# Shaping a minibinder against the protein-arginine-phosphatase YwlE

The target is the protein-arginine-phosphatase YwlE from Clostridiaceae.

Target sequence: MKLLFVCTGNTCRSPMAQEIAKKVLAEKGIDAKVSSAGIYAFMGTSASENSLKVMEEIGLDLSNHMASLLDRKMLEENDIILTMTQGHKESIISSAPDFKDKIYTFGEYIGIGKDIIDPFGGSVDVYRSCRQQLEDYTYKLLEII

Starting minibinder: QFIFLKDIKDPKERYLFQAYGIYSERELKTEEGEEKFEKAKKELLEKLDEVKGILDDKEIYKIVEKIFKKYFN

Co-folded model of the target and the binder:
């Protein structure tokens, strides 16, 4: 199974989602390939400083992350596309309506509904709350995949 | 209608769309924010016109970040 997380810049939310999912799915013996991209990413940029910090707090290392810019090939190659927000989902579907049936918000996919909060421009505490939300959603993801 | 940014052939146009995407959602809630964004956008376009040679996305992102932080940070 190939899983793609998507946010705006691929520097704050989706890199955290990617590494949390890799850890959690591997711990449960689930064979999945996890990646991330940004709709507006500047390719090769590093994860944000606050994302690096809050991920280090749970023993995960984002220091080698390089932002990827979302393209059509990524939609083709992945089985499930999980966006951080409804706005992300709608943007992708507007450009690529033929992929509609594999694109979900993370919250929608797990049956909870709420979008992932946007920590950009916020304090490290907001980033930590975002990371916790991603952790919680990823454990719920285990119940349905 | 949204277009995949890799399909934009003009790199200056692509960088403008990337900056717009990153900053517009948060900063265009007020008339003041819209005015600041238009100033930042104009400054970015002028800077991109001054750039000679090839810069990669990481170097362009540093320029975008420096300009937009001046208006929104």
């Amino acid at each position: 199974m190939k899983l793609l997380f998507v946010c705006t810049g691929n520097t704050c939310r989706s890199p955290m989602a990617q590494e949390i999912a890799k850890k959690v799915l591997a711990e449960k013996g689930i064979d999945a390939k996890v990646s991330s991209a940004g709709i507006y990413a500047f390719m090769g940029t590093s994860a944000s400083e606050n994302s690096l910090k809050v991920m280090e707090e749970i023993g995960l290392d984002l220091s080698n992350h390089m932002a990827s810019l979302l393209d059509r090939k990524m939609l083709e190659e992945n089985d499930i596309i999980l966006t951080m927000t409804q706005g992300h989902k709608e943007s992708i579907i507007s450009s690529a309506p033929d992929f509609k049936d594999k694109i979900y918000t993370f919250g929608e996919y797990i049956g909870i509904g709420k979008d992932i909060i946007d920590p950009f421009g916020g304090s490290v505490d907001v980033y930590r709350s975002c990371r916790q939300q991603l952790e919680d959603y990823t454990y719920k993801l285990l119940e349905i995949i | 209608q949204f277009i995949f940014l890799k399909d934009i052939k003009d790199p200056k146009e692509r960088y403008l769309f990337q900056a717009y995407g990153i900053y517009s959602e948060r900063e265009l809630k007020t008339e003041e924010g819209e005015e600041k964004f238009e100033k930042a956008k104009k400054e970015l376009l002028e800077k991109l016109d001054e750039v000679k040679g090839i810069l990669d996305d990481k170097e362009i992102y540093k320029i975008v970040e420096k300009i937009f932080k001046k208006y929104f940070n």

Every structure and every verdict on binding here comes from computation, not from experiment.

## 1. F4W+K6L+I60F

What happens with F4W+K6L+I60F? The mutant is a far poorer predicted binder. In the binder's opening loop, Phe4 nestles among target residues including Leu70, Leu75 and Ala96, while Lys6 forms a salt bridge with target Asp71. Binder Ile60, in helix 3, touches target Phe42. Larger rings could crowd these sites, and leucine cannot form the bridge, but the mutant cannot be placed reliably.

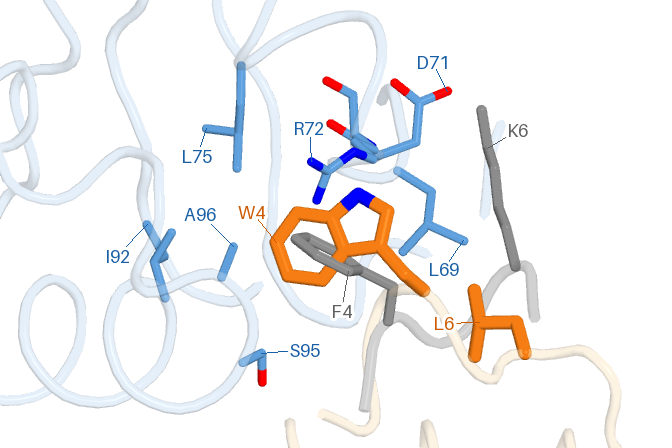
F4W and K6L near target Leu69, Asp71 and Leu75, with old side chains gray, new ones orange and target residues blue. Each close-up shows one of several predicted models, with close polar atoms joined by dashes; the text follows the consensus of the predictions, so the two can differ.

## 2. Q18I+R26N

How does Q18I+R26N fare in helix 1? It is predicted to diminish binding. Binder Ile18 touches target Tyr40, Ala41 and Phe42 but lacks glutamine's hydrogen bond to the Ala41 backbone. Binder Asn26 hydrogen-bonds to target Asp118, where arginine made a salt bridge and also lay against target Phe120. Either loss could matter.

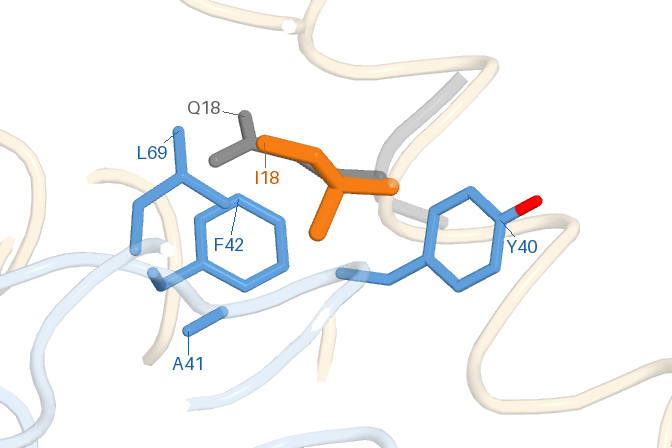
Q18I beside target Tyr40, Ala41 and Phe42.

## 3. A19E+I22Y

And A19E+I22Y, in the same helix? Predicted binding falls sharply. Binder Ala19 grazes target Phe42, and binder Ile22 rests against it. The mutant's position is uncertain, though a charge and a bulky ring may be hard to accommodate there.

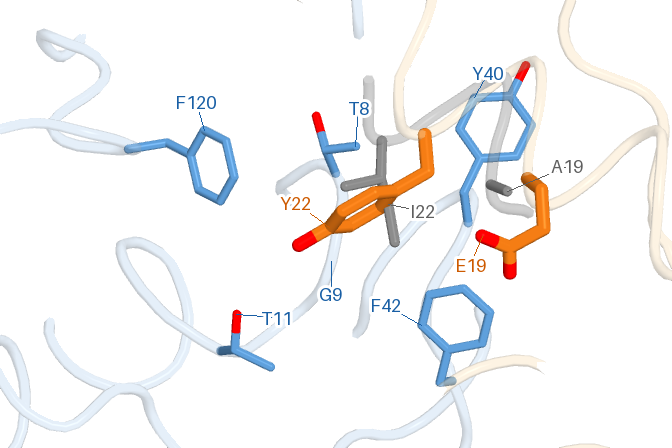
A19E and I22Y near target Tyr40, Phe42 and Phe120.

## 4. A19L+I22L+R26M

What about the hydrophobic set A19L+I22L+R26M? This is a much poorer predicted binder, with no dependable pose. The leucines reshape the binder's surface facing target Phe42, and methionine cannot pair with target Asp118. Their effects cannot be separated.

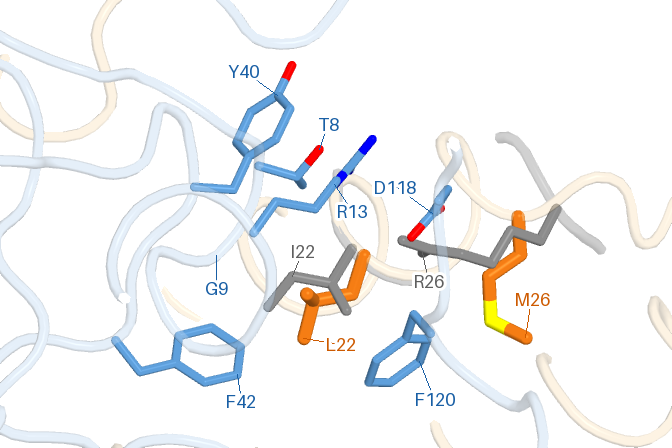
I22L and R26M near target Phe42, Asp118 and Phe120.

## 5. Y15R+F17M

Does Y15R+F17M, also in helix 1, make a difference? Predicted binding is essentially unchanged. Binder Arg15 only skims target Phe42, where tyrosine made firm contact, while binder Met17 meets target Tyr40 more fully than phenylalanine did. Binder Glu25 gains a hydrogen bond to target Thr8 and a salt bridge with target Arg13. Gains and losses may cancel, and the starting design stays.

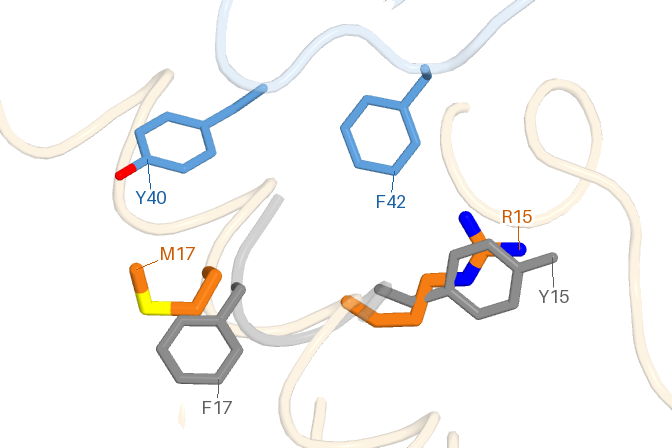
Y15R and F17M beside target Tyr40 and Phe42.

## 6. K6G+R26A

Where does K6G+R26A lead? It leads to a poorer predicted binder, whose pose is unresolved. Glycine and alanine cannot reproduce the salt bridges to target Asp71 and Asp118, which suggests that at least one of those pairings is useful.

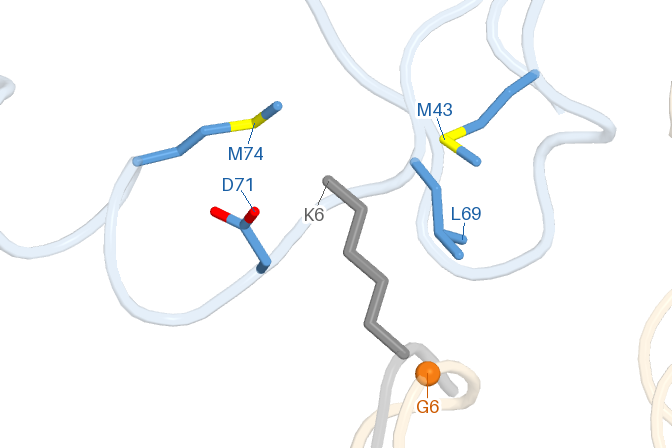
K6G near target Leu69 and Asp71.

## 7. L5F+A19R

What should we expect of L5F+A19R? It is predicted to diminish binding greatly. Binder Leu5, in the loop, lies against target Tyr40 and Leu69, and binder Ala19 sits near target Phe42. Both replacements add bulk, but without a trustworthy pose, crowding is only a guess.

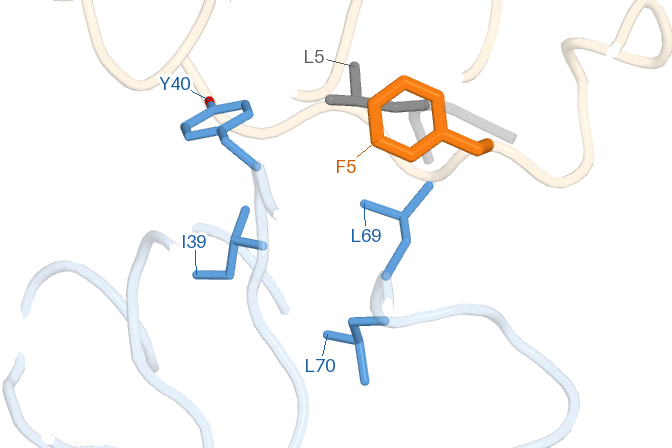
L5F beside target Tyr40 and Leu69.

## 8. Q1H+Q18F

What comes of Q1H+Q18F? The result is a far poorer predicted binder that settles into no clear position. Gln1, at the binder's tip, hardly meets target Ser94. The likelier cost is at binder position 18, where phenylalanine cannot hydrogen-bond to the backbone of target Ala41.

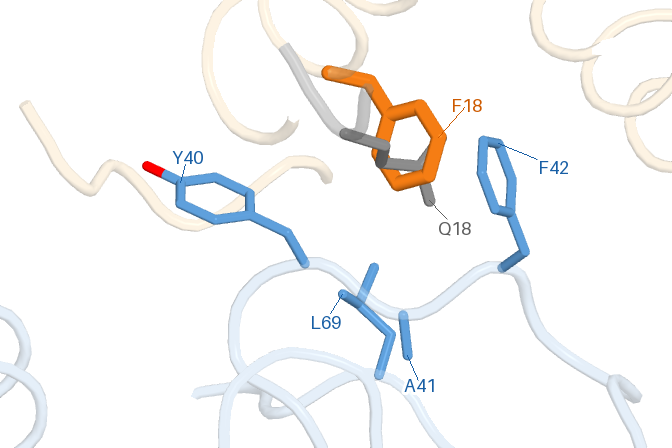
Q18F near target Tyr40, Ala41 and Phe42.

## 9. F4L+K58F

How about F4L+K58F? The pair is predicted to diminish binding, and the pose is doubtful. Leucine may underfill the pocket that binder Phe4 occupies. In helix 3, binder Lys58 lies along target Gly44 and Thr45, where a rigid ring may fit less easily.

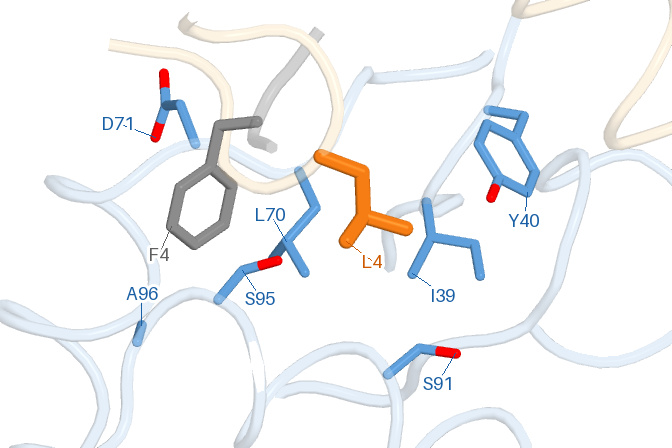
F4L among target Leu70, Ser95 and Ala96.

## 10. F2Y+F17R+Q18N

What does F2Y+F17R+Q18N do? It gives a better predicted binder and becomes the best design so far. In the binder's loop, Tyr2 keeps the ring contacts with target Ile39 and Tyr40 and the backbone hydrogen bond to Ser95, adding a hydrogen bond to the Ile39 backbone. Binder Asn18 bonds to the backbone of target Tyr40 as well as Ala41, while binder Arg17 stays peripheral. The added backbone bonds plausibly help, though no replacement is tested alone.

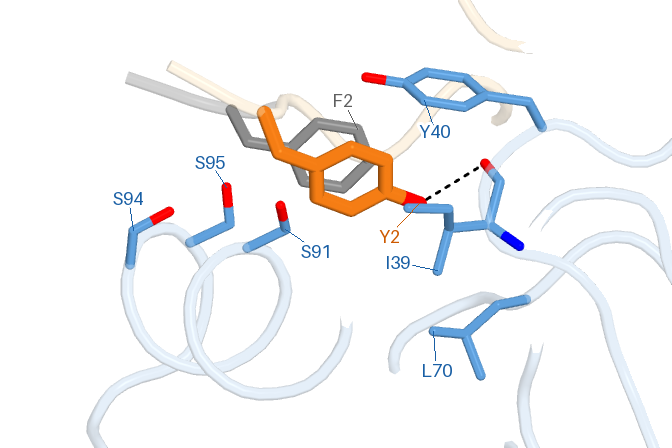
F2Y near target Ile39, Tyr40, Ser91 and Ser95.

## 11. L5P+L16P

With those replacements carried forward, what does L5P+L16P bring? Predicted binding drops steeply, and no reliable pose emerges. Binder Leu5 touches target Tyr40 and Leu69, whereas binder Leu16 has no lasting target contact. However, Leu16 is in helix 1, and proline tends to break helices, so the fold may suffer.

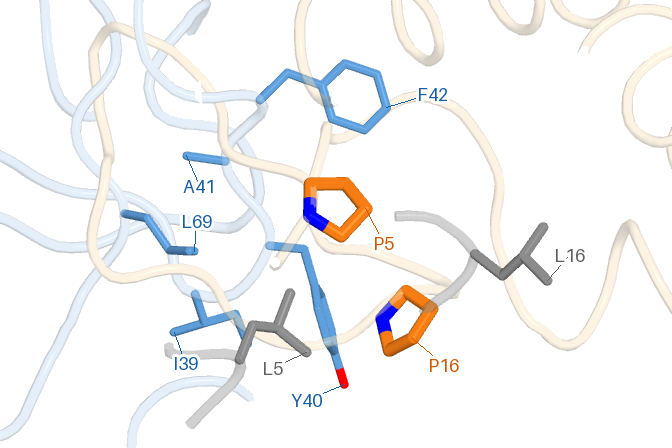
L5P and L16P, overlaid on the earlier design's pose, with target Tyr40, Phe42 and Leu69.

## 12. N18Y+E65R

How does N18Y+E65R compare? It is a much poorer predicted binder. Binder Tyr18 touches target Tyr40, Ala41 and Phe42 but makes none of asparagine's backbone hydrogen bonds. In helix 3, binder Arg65 keeps glutamate's contact with target Phe42 and loses that with Thr45. Again, touching this target loop seems no substitute for bonding to it.

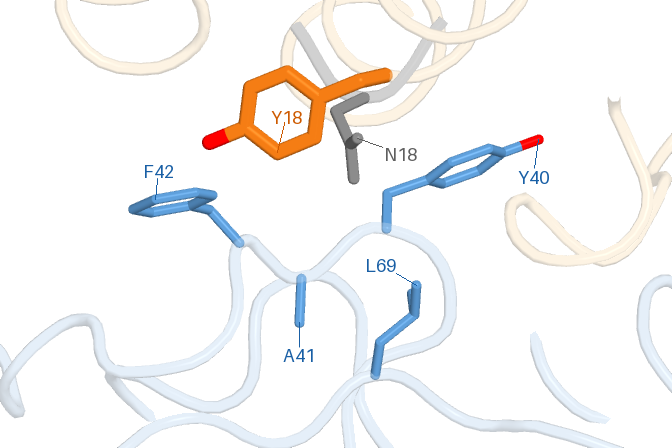
N18Y beside target Tyr40, Ala41 and Phe42.

## 13. Q1E+I22Q

What is the effect of Q1E+I22Q? It is predicted to boost binding, and the mutant is now the best design so far. Binder Glu1 hydrogen-bonds to target Ser94. Binder Gln22 gives up isoleucine's contact with target Thr8, stays against Tyr40 and Phe42, and bonds to the Tyr40 backbone, as binder Asn18 ceases to. An amide may suit this spot because it can both lie against rings and bond to backbone, though Glu1 may share the credit.

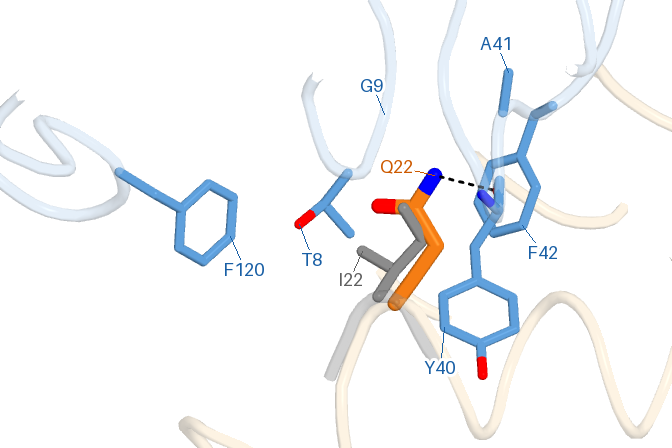
I22Q near target Thr8, Tyr40 and Phe42.

## 14. D57M+K58E

What follows from D57M+K58E in helix 3? It is predicted to diminish binding severely. Binder Asp57 touches target Met43, and binder Lys58 now only brushes target Met43, Gly44 and Met66. The mutant has no credible pose, and these modest contacts do not explain so large a drop.

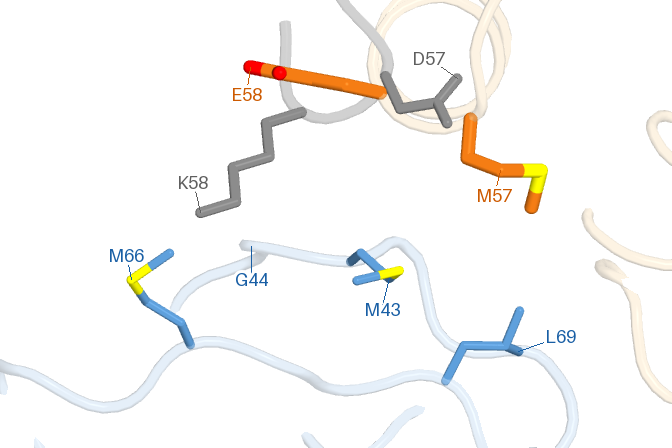
D57M and K58E near target Met43, Gly44 and Met66.

## 15. E1D+L5V+Y61K

And E1D+L5V+Y61K? This mutant is a far poorer predicted binder, with an undetermined pose. Aspartate shortens the side chain that bonds to target Ser94, and valine the one meeting target Tyr40 and Leu69. In helix 3, binder Tyr61 lies against target Phe42 and Met43, hydrophobic neighbours that may suit its ring more than a lysine.

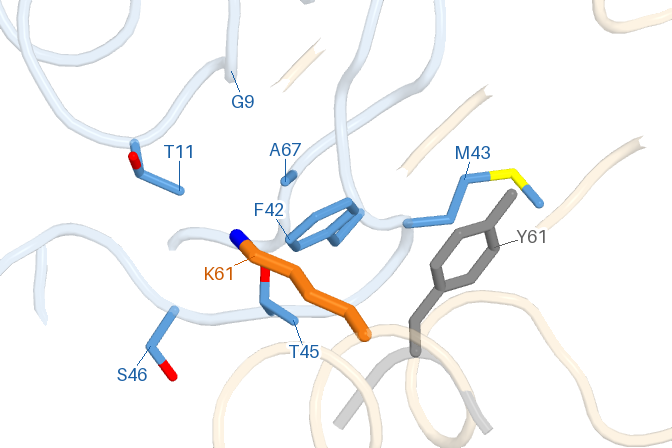
Y61K, overlaid on the earlier design's pose, near target Phe42, Met43 and Thr45.

## 16. R17Q+Y61L

How does R17Q+Y61L turn out? It is predicted to diminish binding markedly. Binder Gln17, like arginine, scarcely reaches target Tyr40. Binder Leu61 keeps the contact with target Met43 but loses Phe42, which suggests that position 61 needs the ring's reach and not just hydrophobicity.

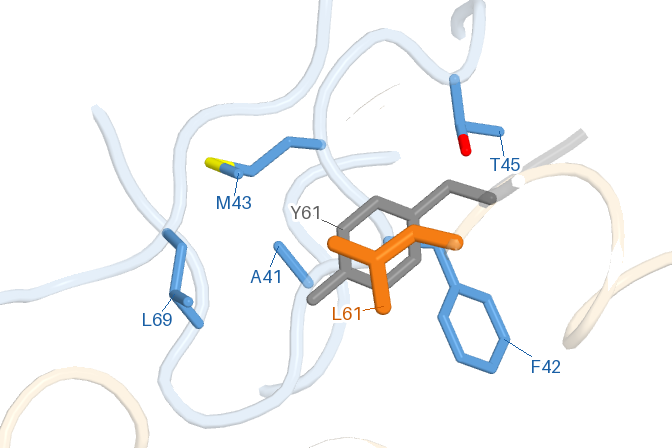
Y61L beside target Phe42 and Met43.

## 17. L5F+R26A+E65L

What happens under L5F+R26A+E65L? We get a much poorer predicted binder. Binder Phe5 and Leu65 keep their predecessors' target partners, but binder Ala26 loses target Asp118 and Phe120. In the binder's loop, Tyr2 also loses its bond to the target Ile39 backbone, and Phe4 its contacts with target Leu70 and Leu75. Both regions appear to loosen.

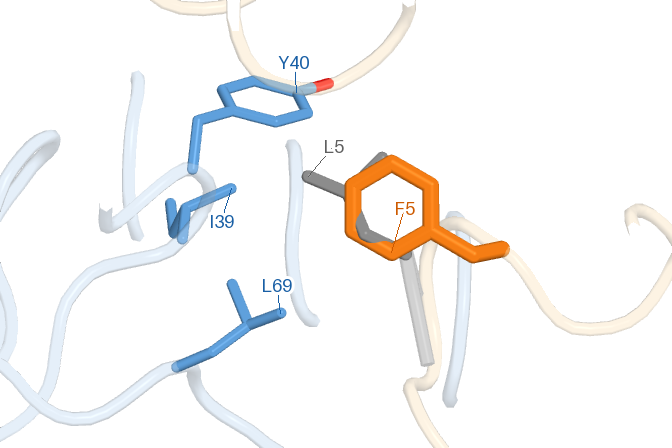
L5F near target Ile39, Tyr40 and Leu69.

## 18. E1Y+F4M+D57F

Where does E1Y+F4M+D57F land? It is a far poorer predicted binder and cannot be positioned with confidence. The replacements remove the glutamate bonded to target Ser94, take the ring out of the pocket by target Leu75, and add bulk beside target Met43. Any could contribute, though every mutant that alters binder Phe4 has lost ground.

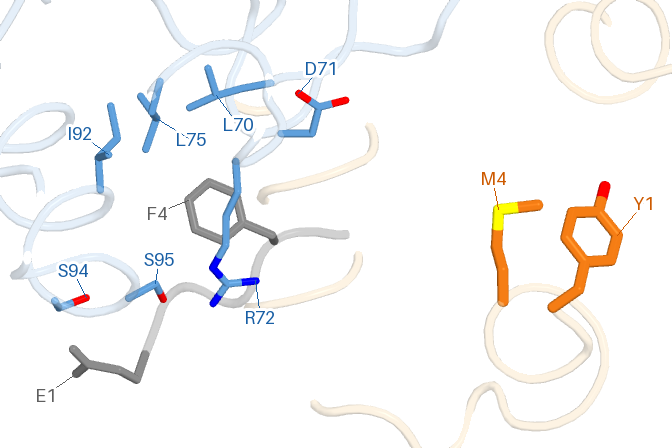
E1Y and F4M, overlaid on the earlier design's pose, near target Leu70, Leu75 and Ser94.

## 19. I3V+L5P

What does I3V+L5P do in the binder's loop? It is predicted to boost binding and is kept. Binder Val3, like isoleucine, only grazes target Ser95. Binder Pro5 retains target Leu69 but loses Tyr40, while binder Lys58 gains contact with target Met43. The contacts do little to explain the gain, though proline may stiffen the loop in a useful shape. Since L5P is tolerated here, L16P is the likelier cause of the drop in mutant 11.

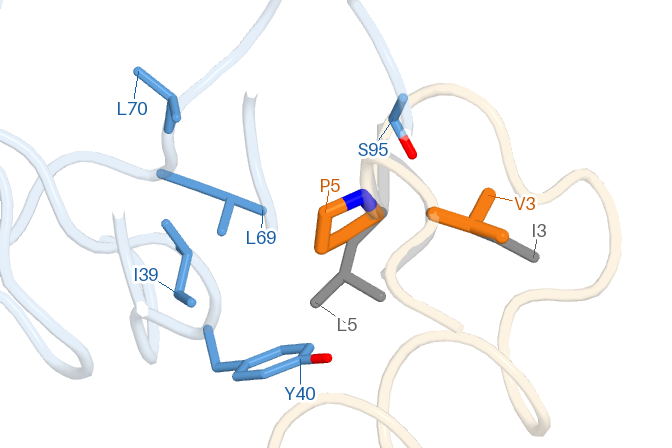
I3V and L5P near target Tyr40, Leu69 and Ser95.

## What this target wants from a binder

The best design overall carries Q1E+F2Y+I3V+L5P+F17R+Q18N+I22Q. It is a far better predicted binder than the starting design, and its interface is modelled with confidence.

Final sequence: EYVFPKDIKDPKERYLRNAYGQYSERELKTEEGEEKFEKAKKELLEKLDEVKGILDDKEIYKIVEKIFKKYFN

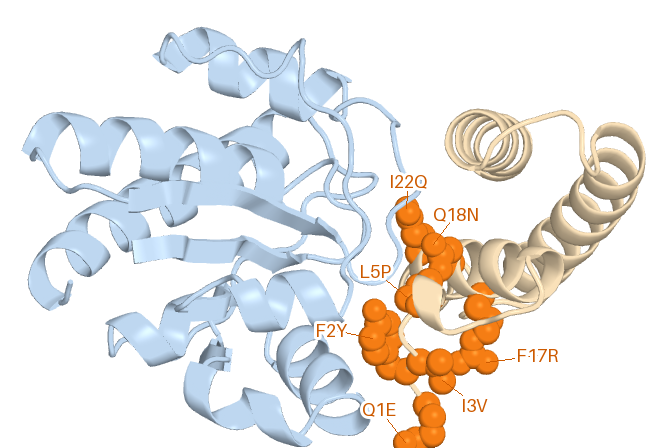
The final complex, with the target pale blue, the binder pale orange and side chains that differ from the start as orange spheres.

Because replacements always came in groups, the preferences at single positions are inferences. In the binder's opening loop, the predictions favor tyrosine at position 2, bonded to the backbone of target Ile39, and phenylalanine at 4, in the pocket by target Leu70 and Leu75. Proline suits position 5, against target Leu69. Binder Lys6 and Asp7 form salt bridges with target Asp71 and Arg72, respectively.

In helix 1, the predictions favor amides at 18 and 22, which bond to the backbone of target Ala41 and Tyr40, with a small alanine at 19. Arginine at 26 serves both target Asp118 and Phe120, despite the like charge of target Arg13 nearby. In helix 3, they favor tyrosine at 61, which joins binder Val64 and Glu65 around target Phe42.

They disfavor hydrophobic or aromatic side chains at binder position 18, larger ones at 19, proline within helix 1, and giving up binder Phe4, Lys6, Arg26 or Tyr61.